# Designing a minibinder against molybdopterin synthase

The target is the catalytic subunit of molybdopterin synthase from Pseudomonadota.

Target sequence: MFDLTEQAIDSQALRQQLLNNEQCGAFLSFEGWVRRQNDGQRVDYLVYSVYEELARRQGQAVIEEAKRRFGLEAAVCVHRYGRLEVGDMAVWVGVTAGHRDMAFAGCRYIIDTVKAEVPIWKQEFYSGQVVAAWLDNQTADAKRRLLK

Starting binder: GASRANYSDEERAALRAAMRELVRENAREAKPNVDSVEDIPKGLGLDTDEFLAELREIVEEEQ

Predicted structure:
């Protein structure tokens, strides 16, 4: 399953969907989070944008290929979009397999391929002077409208 | 397929246009960082110096 959500990812609920398979000896998950710093710059927030139709099509294709190539019993990727704050989970990947080697390989393949091929991209916003100037201009414009 | 993402030329053009529009919309609120190739999935064929320069110009227009 590949899914897109604007809501916070419920990783506990996703994990529970993958439990209770007597044929599998391995579960693995990956979580991607928004960090305060990226390449030495302070991230204020970020926005994930998505081309939804193509993202759902390609994301589903990545999951199906991972299951076929690595013999995964189940595979899930959920990617959040919209505005995210530092510490928010952006992506969750979970897989089940008979043994750990394929669980590791499948999970790695899914996250690497989603990041490379699915039309989801981020825009990072850093703390800085430009942000302050933007907010001041909008505030001045709003005050002028209200005074009329 | 032959490319990792197997997008058609028309789909790549649509993705490019959508990305320009979304960068413009987001830049109206604040200045995004558009210089990082890690912000663009490499399998889309959009992580070129020319396209990054286009996105930077859009950001500057909205500031």
């Amino acid at each position: 399953m590949f899914d897109l959500t604007e809501q916070a990812i419920d990783s506990q609920a996703l994990r529970q969907q993958l439990l209770n398979n007597e044929q599998c000896g391995a579960f693995l998950s990956f979580e991607g989070w928004v960090r305060r710093q990226n390449d030495g710059q302070r991230v204020d927030y970020l926005v994930y944008s998505v081309y939804e139709e193509l993202a759902r099509r390609q994301g589903q294709a990545v999951i199906e290929e991972a299951k076929r190539r690595f013999g995964l019993e189940a595979a899930v990727c959920v990617h959040r979009y919209g505005r995210l704050e530092v510490g928010d989970m952006a992506v969750w990947v979970g897989v089940t397999a008979g043994h750990r080697d394929m669980a590791f390989a499948g999970c790695r393949y899914i996250i690497d391929t989603v990041k490379a091929e699915v039309p989801i991209w981020k825009q990072e916003f850093y703390s800085g002077q430009v942000v302050a100037a933007w907010l001041d201009n909008q505030t001045a414009d709003a005050k002028r409208r209200l005074l009329k | 397929g032959a490319s990792r993402a197997n997008y058609s030329d028309e789909e790549r053009a649509a993705l490019r246009a959508a990305m320009r529009e979304l960068v413009r919309e987001n830049a109206r609120e604040a200045k995004p960082n558009v210089d990082s190739v890690e912000d663009i999935p490499k399998g889309l064929g959009l992580d070129t110096d020319e396209f990054l320069a286009e996105l930077r110009e859009i950001v500057e227009e909205e500031q």

All structures and binding effects described here are predicted by computation, and none has been measured in a laboratory.

## Helix 1 and its surroundings

Problem: What is the expected affinity change when the starting binder receives R4->K + D39->N + K42->Q?

Solution: A decrease, so the starting binder remains the incumbent, the best design so far. In the binder's strand, N39 settles against target K115 and I120 and hydrogen bonds to the I120 backbone, whereas D39 only grazes the target. In the loops, K4 gains a backbone hydrogen bond to target E117, and position 42 still just brushes target A116. However, the binder shifts and its L44 leaves target P119, which may outweigh the gains.

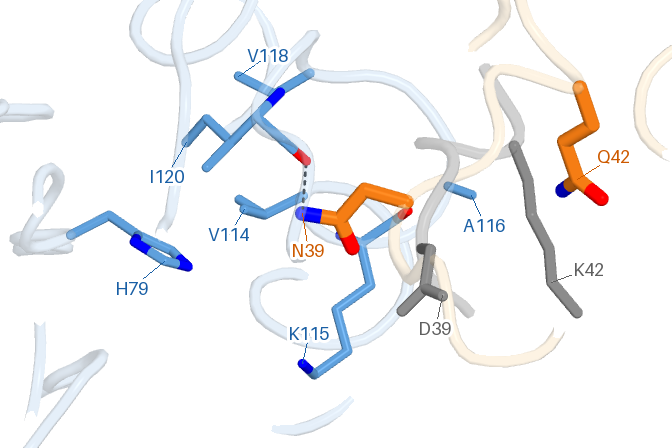
D39->N and K42->Q near target K115, A116 and I120, with old side chains gray, new ones orange and target residues blue. Only one of the repeated predictions is pictured each time, with dashes for its possible hydrogen bonds; the discussion ignores those that don't recur across predictions.

Problem: Imagine a binder that differs from the incumbent only by L15->A + R28->M + L44->S. How would its affinity compare?

Solution: Predicted affinity is far lower, and the variant cannot be placed reliably on the target. In the incumbent, L15 of helix 1 rests on target Y51, L54 and P119, and loop residue L44 also covers P119, while R28 has no lasting partner. Stripping both leucines from this hydrophobic patch is the likely cause, though the replacements are not tested separately.

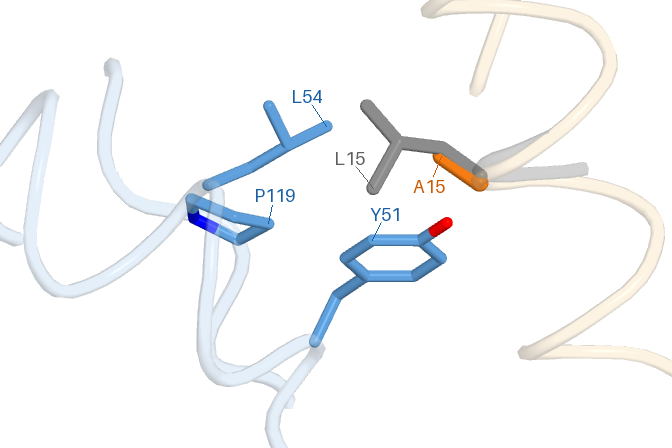
L15->A, laid onto the earlier pose, with target Y51, L54 and P119.

Problem: Hypothetically, would R4->K + L22->S + S36->Q make binding worse or better?

Solution: Better, by prediction, and all three replacements pass into the new incumbent. On helix 1, L22 lies against target S49 and W121, while the smaller S22 keeps touching W121 and hydrogen bonds to it and to target Q123. Strand residue Q36 reaches target E124, where serine has no steady partner, and binder K4 only skims the surface. The binder shifts, bringing its N26 against target F125. This partly polar site may suit a hydroxyl, but no single replacement can take the credit.

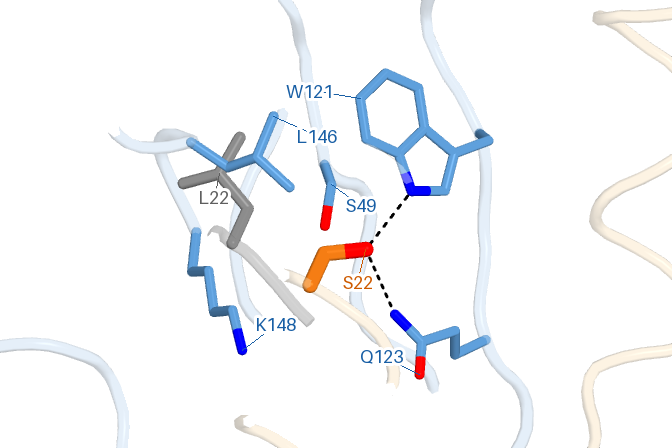
L22->S with target S49, W121 and Q123.

Problem: Is the binder improved by S3->R + M19->E + A30->I?

Solution: It appears not: predicted binding worsens greatly, and no dependable complex emerges. In the incumbent, loop residue S3 hydrogen bonds to target E117, helix residue M19 leans on target W121, and loop residue A30 sits against target F125. A charge against the tryptophan ring or a branched side chain crowding the phenylalanine could each do harm.

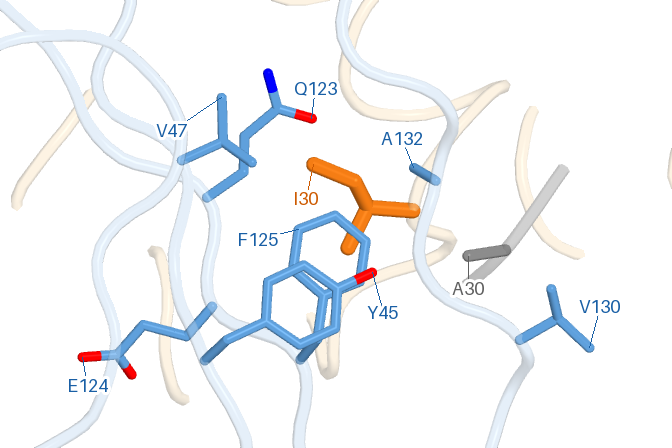
A30->I, laid onto the earlier pose, near target Y45, V47 and F125.

## The strand and the helix face

Problem: What affinity change is expected for the D35->R variant?

Solution: An increase, and R35 is carried forward. In the binder's strand, D35 has no stable contact, whereas R35 lies against target Y126 and pairs with it backbone to backbone. The pose adjusts so that binder V34 and Q36 meet target F125, although some contacts go, including the bond from S22 to target Q123. Arginine's long, flat-ended side chain suits an aromatic neighbour and may help align the strands.

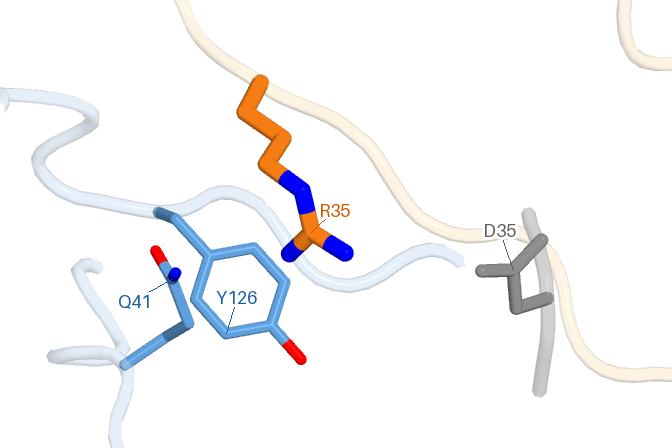
D35->R with target Q41 and Y126.

Problem: Suppose only R35->H separates a variant from the incumbent. How would their affinities compare?

Solution: The variant's computed affinity is lower, so arginine stays. Histidine keeps both the backbone bond and the contact with target Y126, and binder N26 even gains a hydrogen bond to target S49. The contacts do not explain the loss, though arginine's reach or dependable positive charge may matter.

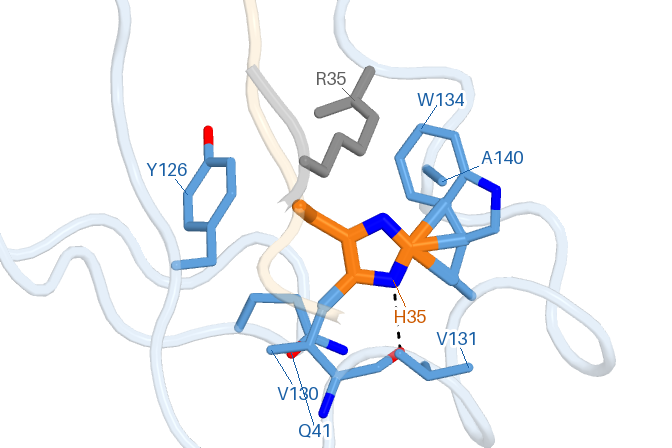
R35->H near target Y126, V130 and W134.

Problem: Would P41->Q make this a worse binder or a better one?

Solution: A worse one, in the model. Strand residue P41 nestles among target A116, I120 and W121. Glutamine instead touches target K115 and hydrogen bonds to the backbones of K115 and I120, while the binder moves and its loop residue N6 loses target R57, Q58 and E117. The new polar bonds seem a poor trade for the fit of a compact nonpolar ring.

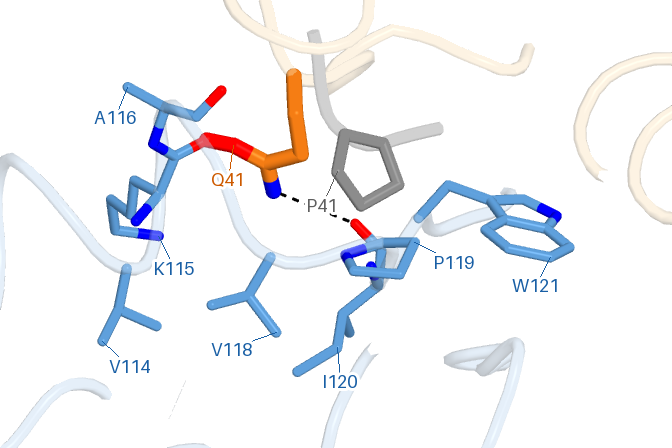
P41->Q with target K115, A116, I120 and W121.

Problem: Does L15->A + E38->Q + I40->V improve the binder?

Solution: Apparently not, as predicted binding falls sharply. A15 only grazes target Y51, giving up leucine's hold on L54 and P119, and V40 loses isoleucine's contact with target W121. In the shifted pose, strand residue Q38 gains a backbone bond with target K122 and contact with E124, but binder N6 disengages. Both steps containing L15->A fare very badly, which suggests, without proving, that the leucine's bulk matters.

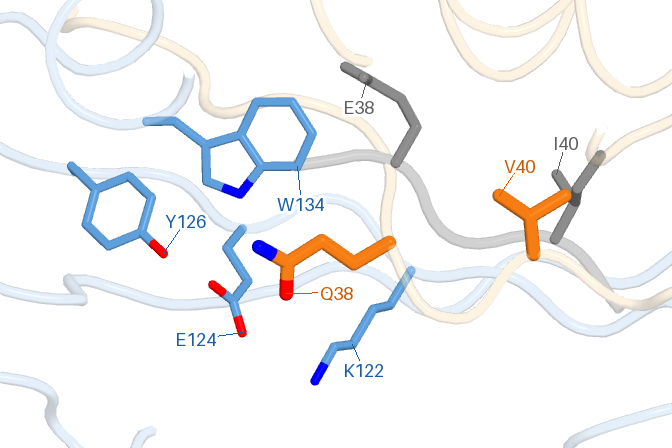
E38->Q and I40->V near target K122, E124 and Y126.

Problem: How is affinity expected to change with V23->Q?

Solution: It is expected to decrease. On helix 1, V23 presses against target Q123 and makes a backbone hydrogen bond to it. Glutamine still offers a hydrogen bond but loses the close packing, and binder N6 lets go of target Q58 and E117. A compact nonpolar side chain may fit better here, even though its partner is polar.

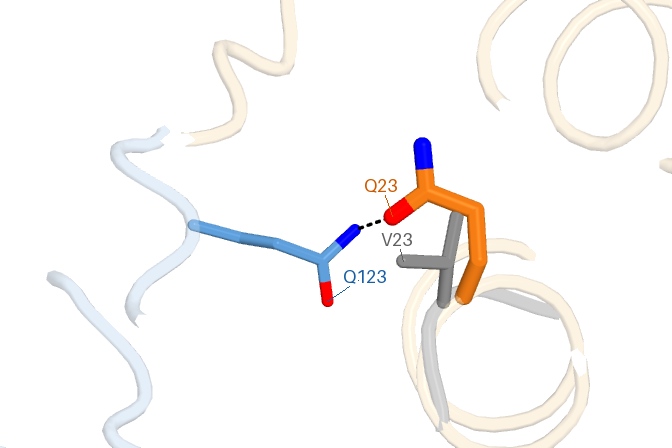
V23->Q beside target Q123.

## The N-terminal loop, strand edge and helix 1

Problem: Picture the incumbent with Y7->H as its only change. How would its affinity compare?

Solution: It is predicted to be much lower. Loop residue Y7 lies across target L54 and Q58 and hydrogen bonds to the backbone of target E117. Histidine keeps L54 and bonds to Q58, but the E117 link disappears, the pose moves and binder N6 loses its contacts. Tyrosine probably suits this site because its ring and hydroxyl span both parts of the target.

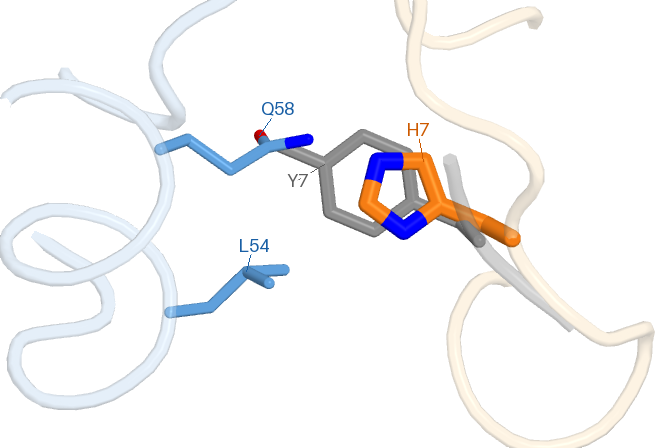
Y7->H with target L54 and Q58.

Problem: Hypothetically, would R35->E weaken or strengthen binding?

Solution: It greatly weakens predicted binding. Glutamate gives up the backbone pairing and contact with target Y126 and touches F125 instead. As the binder shifts, its Q36 pairs with the backbone of target E124 and its N6 comes loose. Aspartate, histidine and glutamate all trail arginine, consistent with a preference for a long, positive side chain at this strand position.

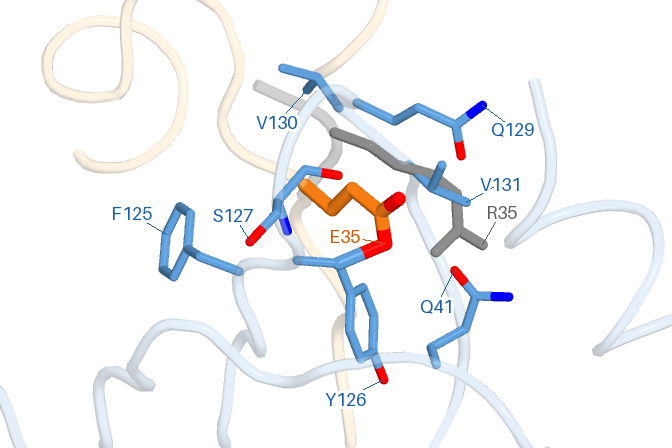
R35->E near target F125, Y126 and V130.

Problem: Is the incumbent improved by E11->Y?

Solution: It appears not: computed binding is far worse, with no trustworthy placement on the target. E11, on helix 1, rests on target L54 and forms a salt bridge with target R57. Tyrosine cannot supply that charge pairing, and its ring may also be too bulky for the space.

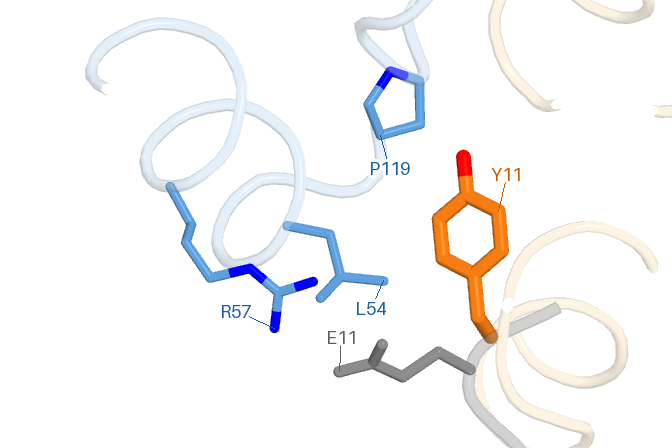
E11->Y, laid onto the earlier pose, with target L54, R57 and P119.

Problem: What is the expected affinity change for L15->F + S22->T + N26->L?

Solution: A large decrease. All three replacements lie on helix 1. F15 trades target L54 for W121, T22 touches W121 without serine's hydrogen bond, and L26 stays against target V47 and Q123 but loses asparagine's bond to Q123. The pose changes too, so binder E38 pairs with target K122 while R35 loses its backbone bond with target Y126. The helix's polar bonds may help position the binder, but the blame cannot be divided.

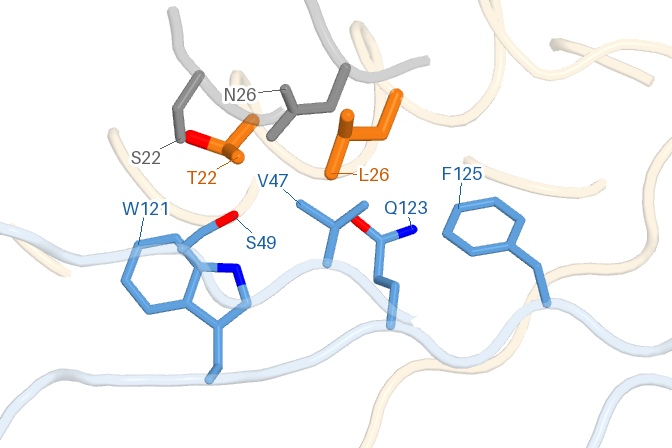
S22->T and N26->L with target V47, S49, W121 and Q123.

## The strand and the N-terminal tip

Problem: Imagine a version that differs only by V37->A. How would it compare with the incumbent?

Solution: Predicted affinity is comparable, and the incumbent keeps valine. Both residues pair with the backbone of target E124 and touch target Y126. This strand position seems to work mainly through its main chain, which alanine preserves.

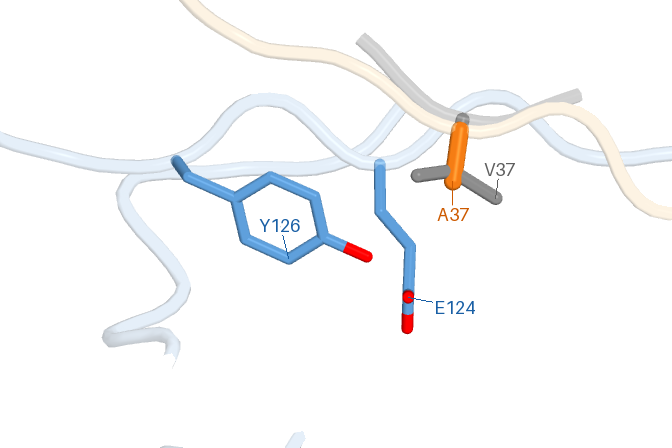
V37->A with target E124 and Y126.

Problem: Would binding be worse or better with P41->Y?

Solution: Far worse, according to the prediction. Tyrosine finds no lasting contact in place of proline's seat on target A116, I120 and W121. The binder moves, its V34 leaves target F125, and its N6 loses target Q58 and E117. Together with the glutamine result, this suggests that the site needs proline's small size or its restrained backbone.

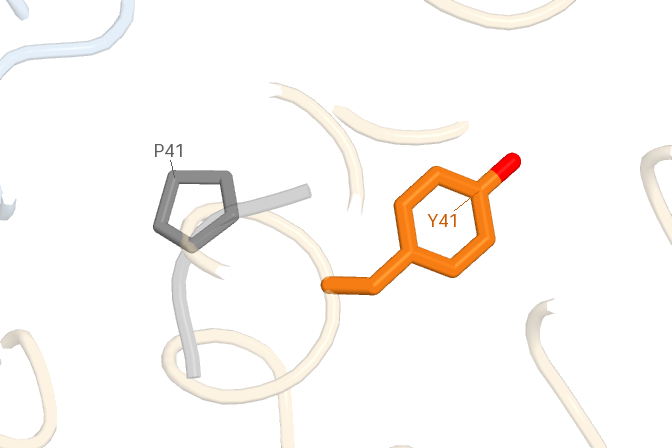
P41->Y, with no target residue close enough to be drawn.

Problem: Does Q36->K improve the binder?

Solution: It seems not, since modelled binding worsens. Glutamine and lysine both rest on target F125 from this strand position, and no other contact changes, so the contacts leave the result unexplained. The benefit of a basic residue at binder position 35 does not extend to lysine next door.

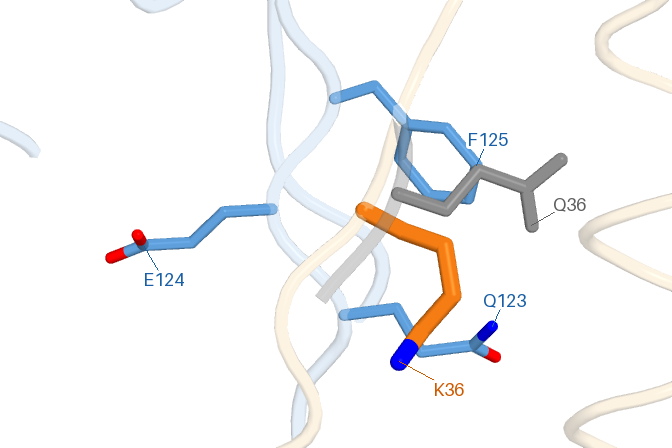
Q36->K near target Q123, E124 and F125.

Problem: What change in affinity is expected from E38->I?

Solution: An increase, and this variant becomes the incumbent. Strand residue E38 only brushes target K122 and Q123, whereas I38 fits against Q123 and L147 and pairs with the backbone of target R145. Binder R56, on helix 2, also reaches L147. Isoleucine is nonpolar and favors strands, which plausibly helps it engage the target's C-terminal segment. Binder N6 loses its contacts here too, so their loss alone is unlikely to explain the earlier setbacks.

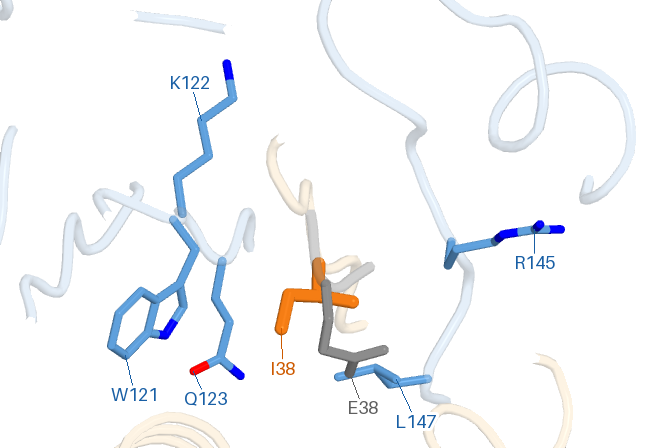
E38->I with target K122, Q123, R145 and L147.

Problem: Suppose A2->K is the only difference from the incumbent. How would affinity compare?

Solution: It is predicted to be roughly unchanged, so the incumbent stands. In the N-terminal loop, A2 hardly reaches target E65, and lysine finds no regular partner. The pose shifts, with binder N26 bonding to target S49 and R35 meeting target Y126, while binder I38 and R56 lose their packing against target L147. These changes may offset each other.

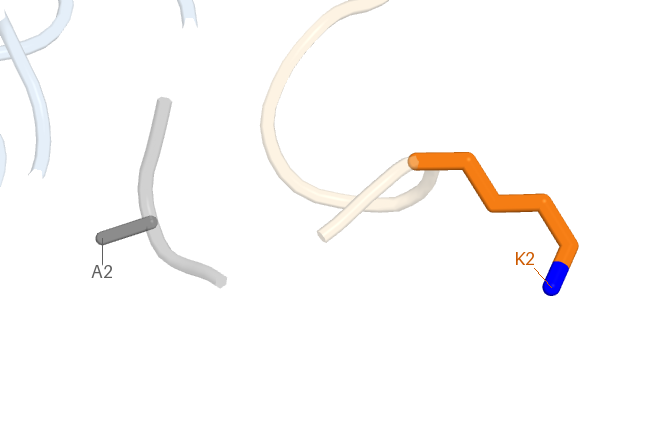
A2->K, with no target residue near enough to be shown.

## The whole interface

The best design overall carries R4->K + L22->S + D35->R + S36->Q + E38->I and is predicted to bind far better than the start.

Final binder: GASKANYSDEERAALRAAMRESVRENAREAKPNVRQVIDIPKGLGLDTDEFLAELREIVEEEQ

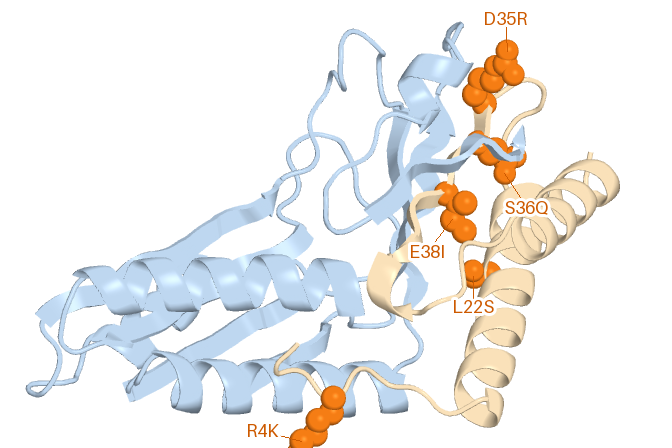
The final complex, with the target pale blue, the binder pale orange and side chains that differ from the start as orange spheres.

The predictions favor a binder that covers the target's hydrophobic surface at Y51, L54, P119 and W121, using leucine at 15 supported by M19 and L44. At the rim, they favor tyrosine at 7 to reach the target's E117 backbone, glutamate at 11 to pair with target R57, and a compact proline at 41. Along helix 1, they prefer nonpolar V23 against target Q123. The hydrogen bonding of binder S22 and N26 also looks useful, though that evidence comes from combined replacements.

The predictions also favor a binder strand that pairs its backbone with target K122, E124 and Y126 and with the target's C-terminal segment. That strand does best with arginine at 35, glutamine over lysine at 36, and isoleucine at 38. Position 37 tolerates alanine, and position 2 at the binder's tip tolerates lysine.

The computed results argue against an acid at binder position 35, a larger side chain at 41, and losing the polar links made by 7 and 11. Less directly, they warn against shrinking or charging the hydrophobic residues. A new hydrogen bond is a poor guide by itself, since several variants gain one while giving up close packing and are predicted to bind less well.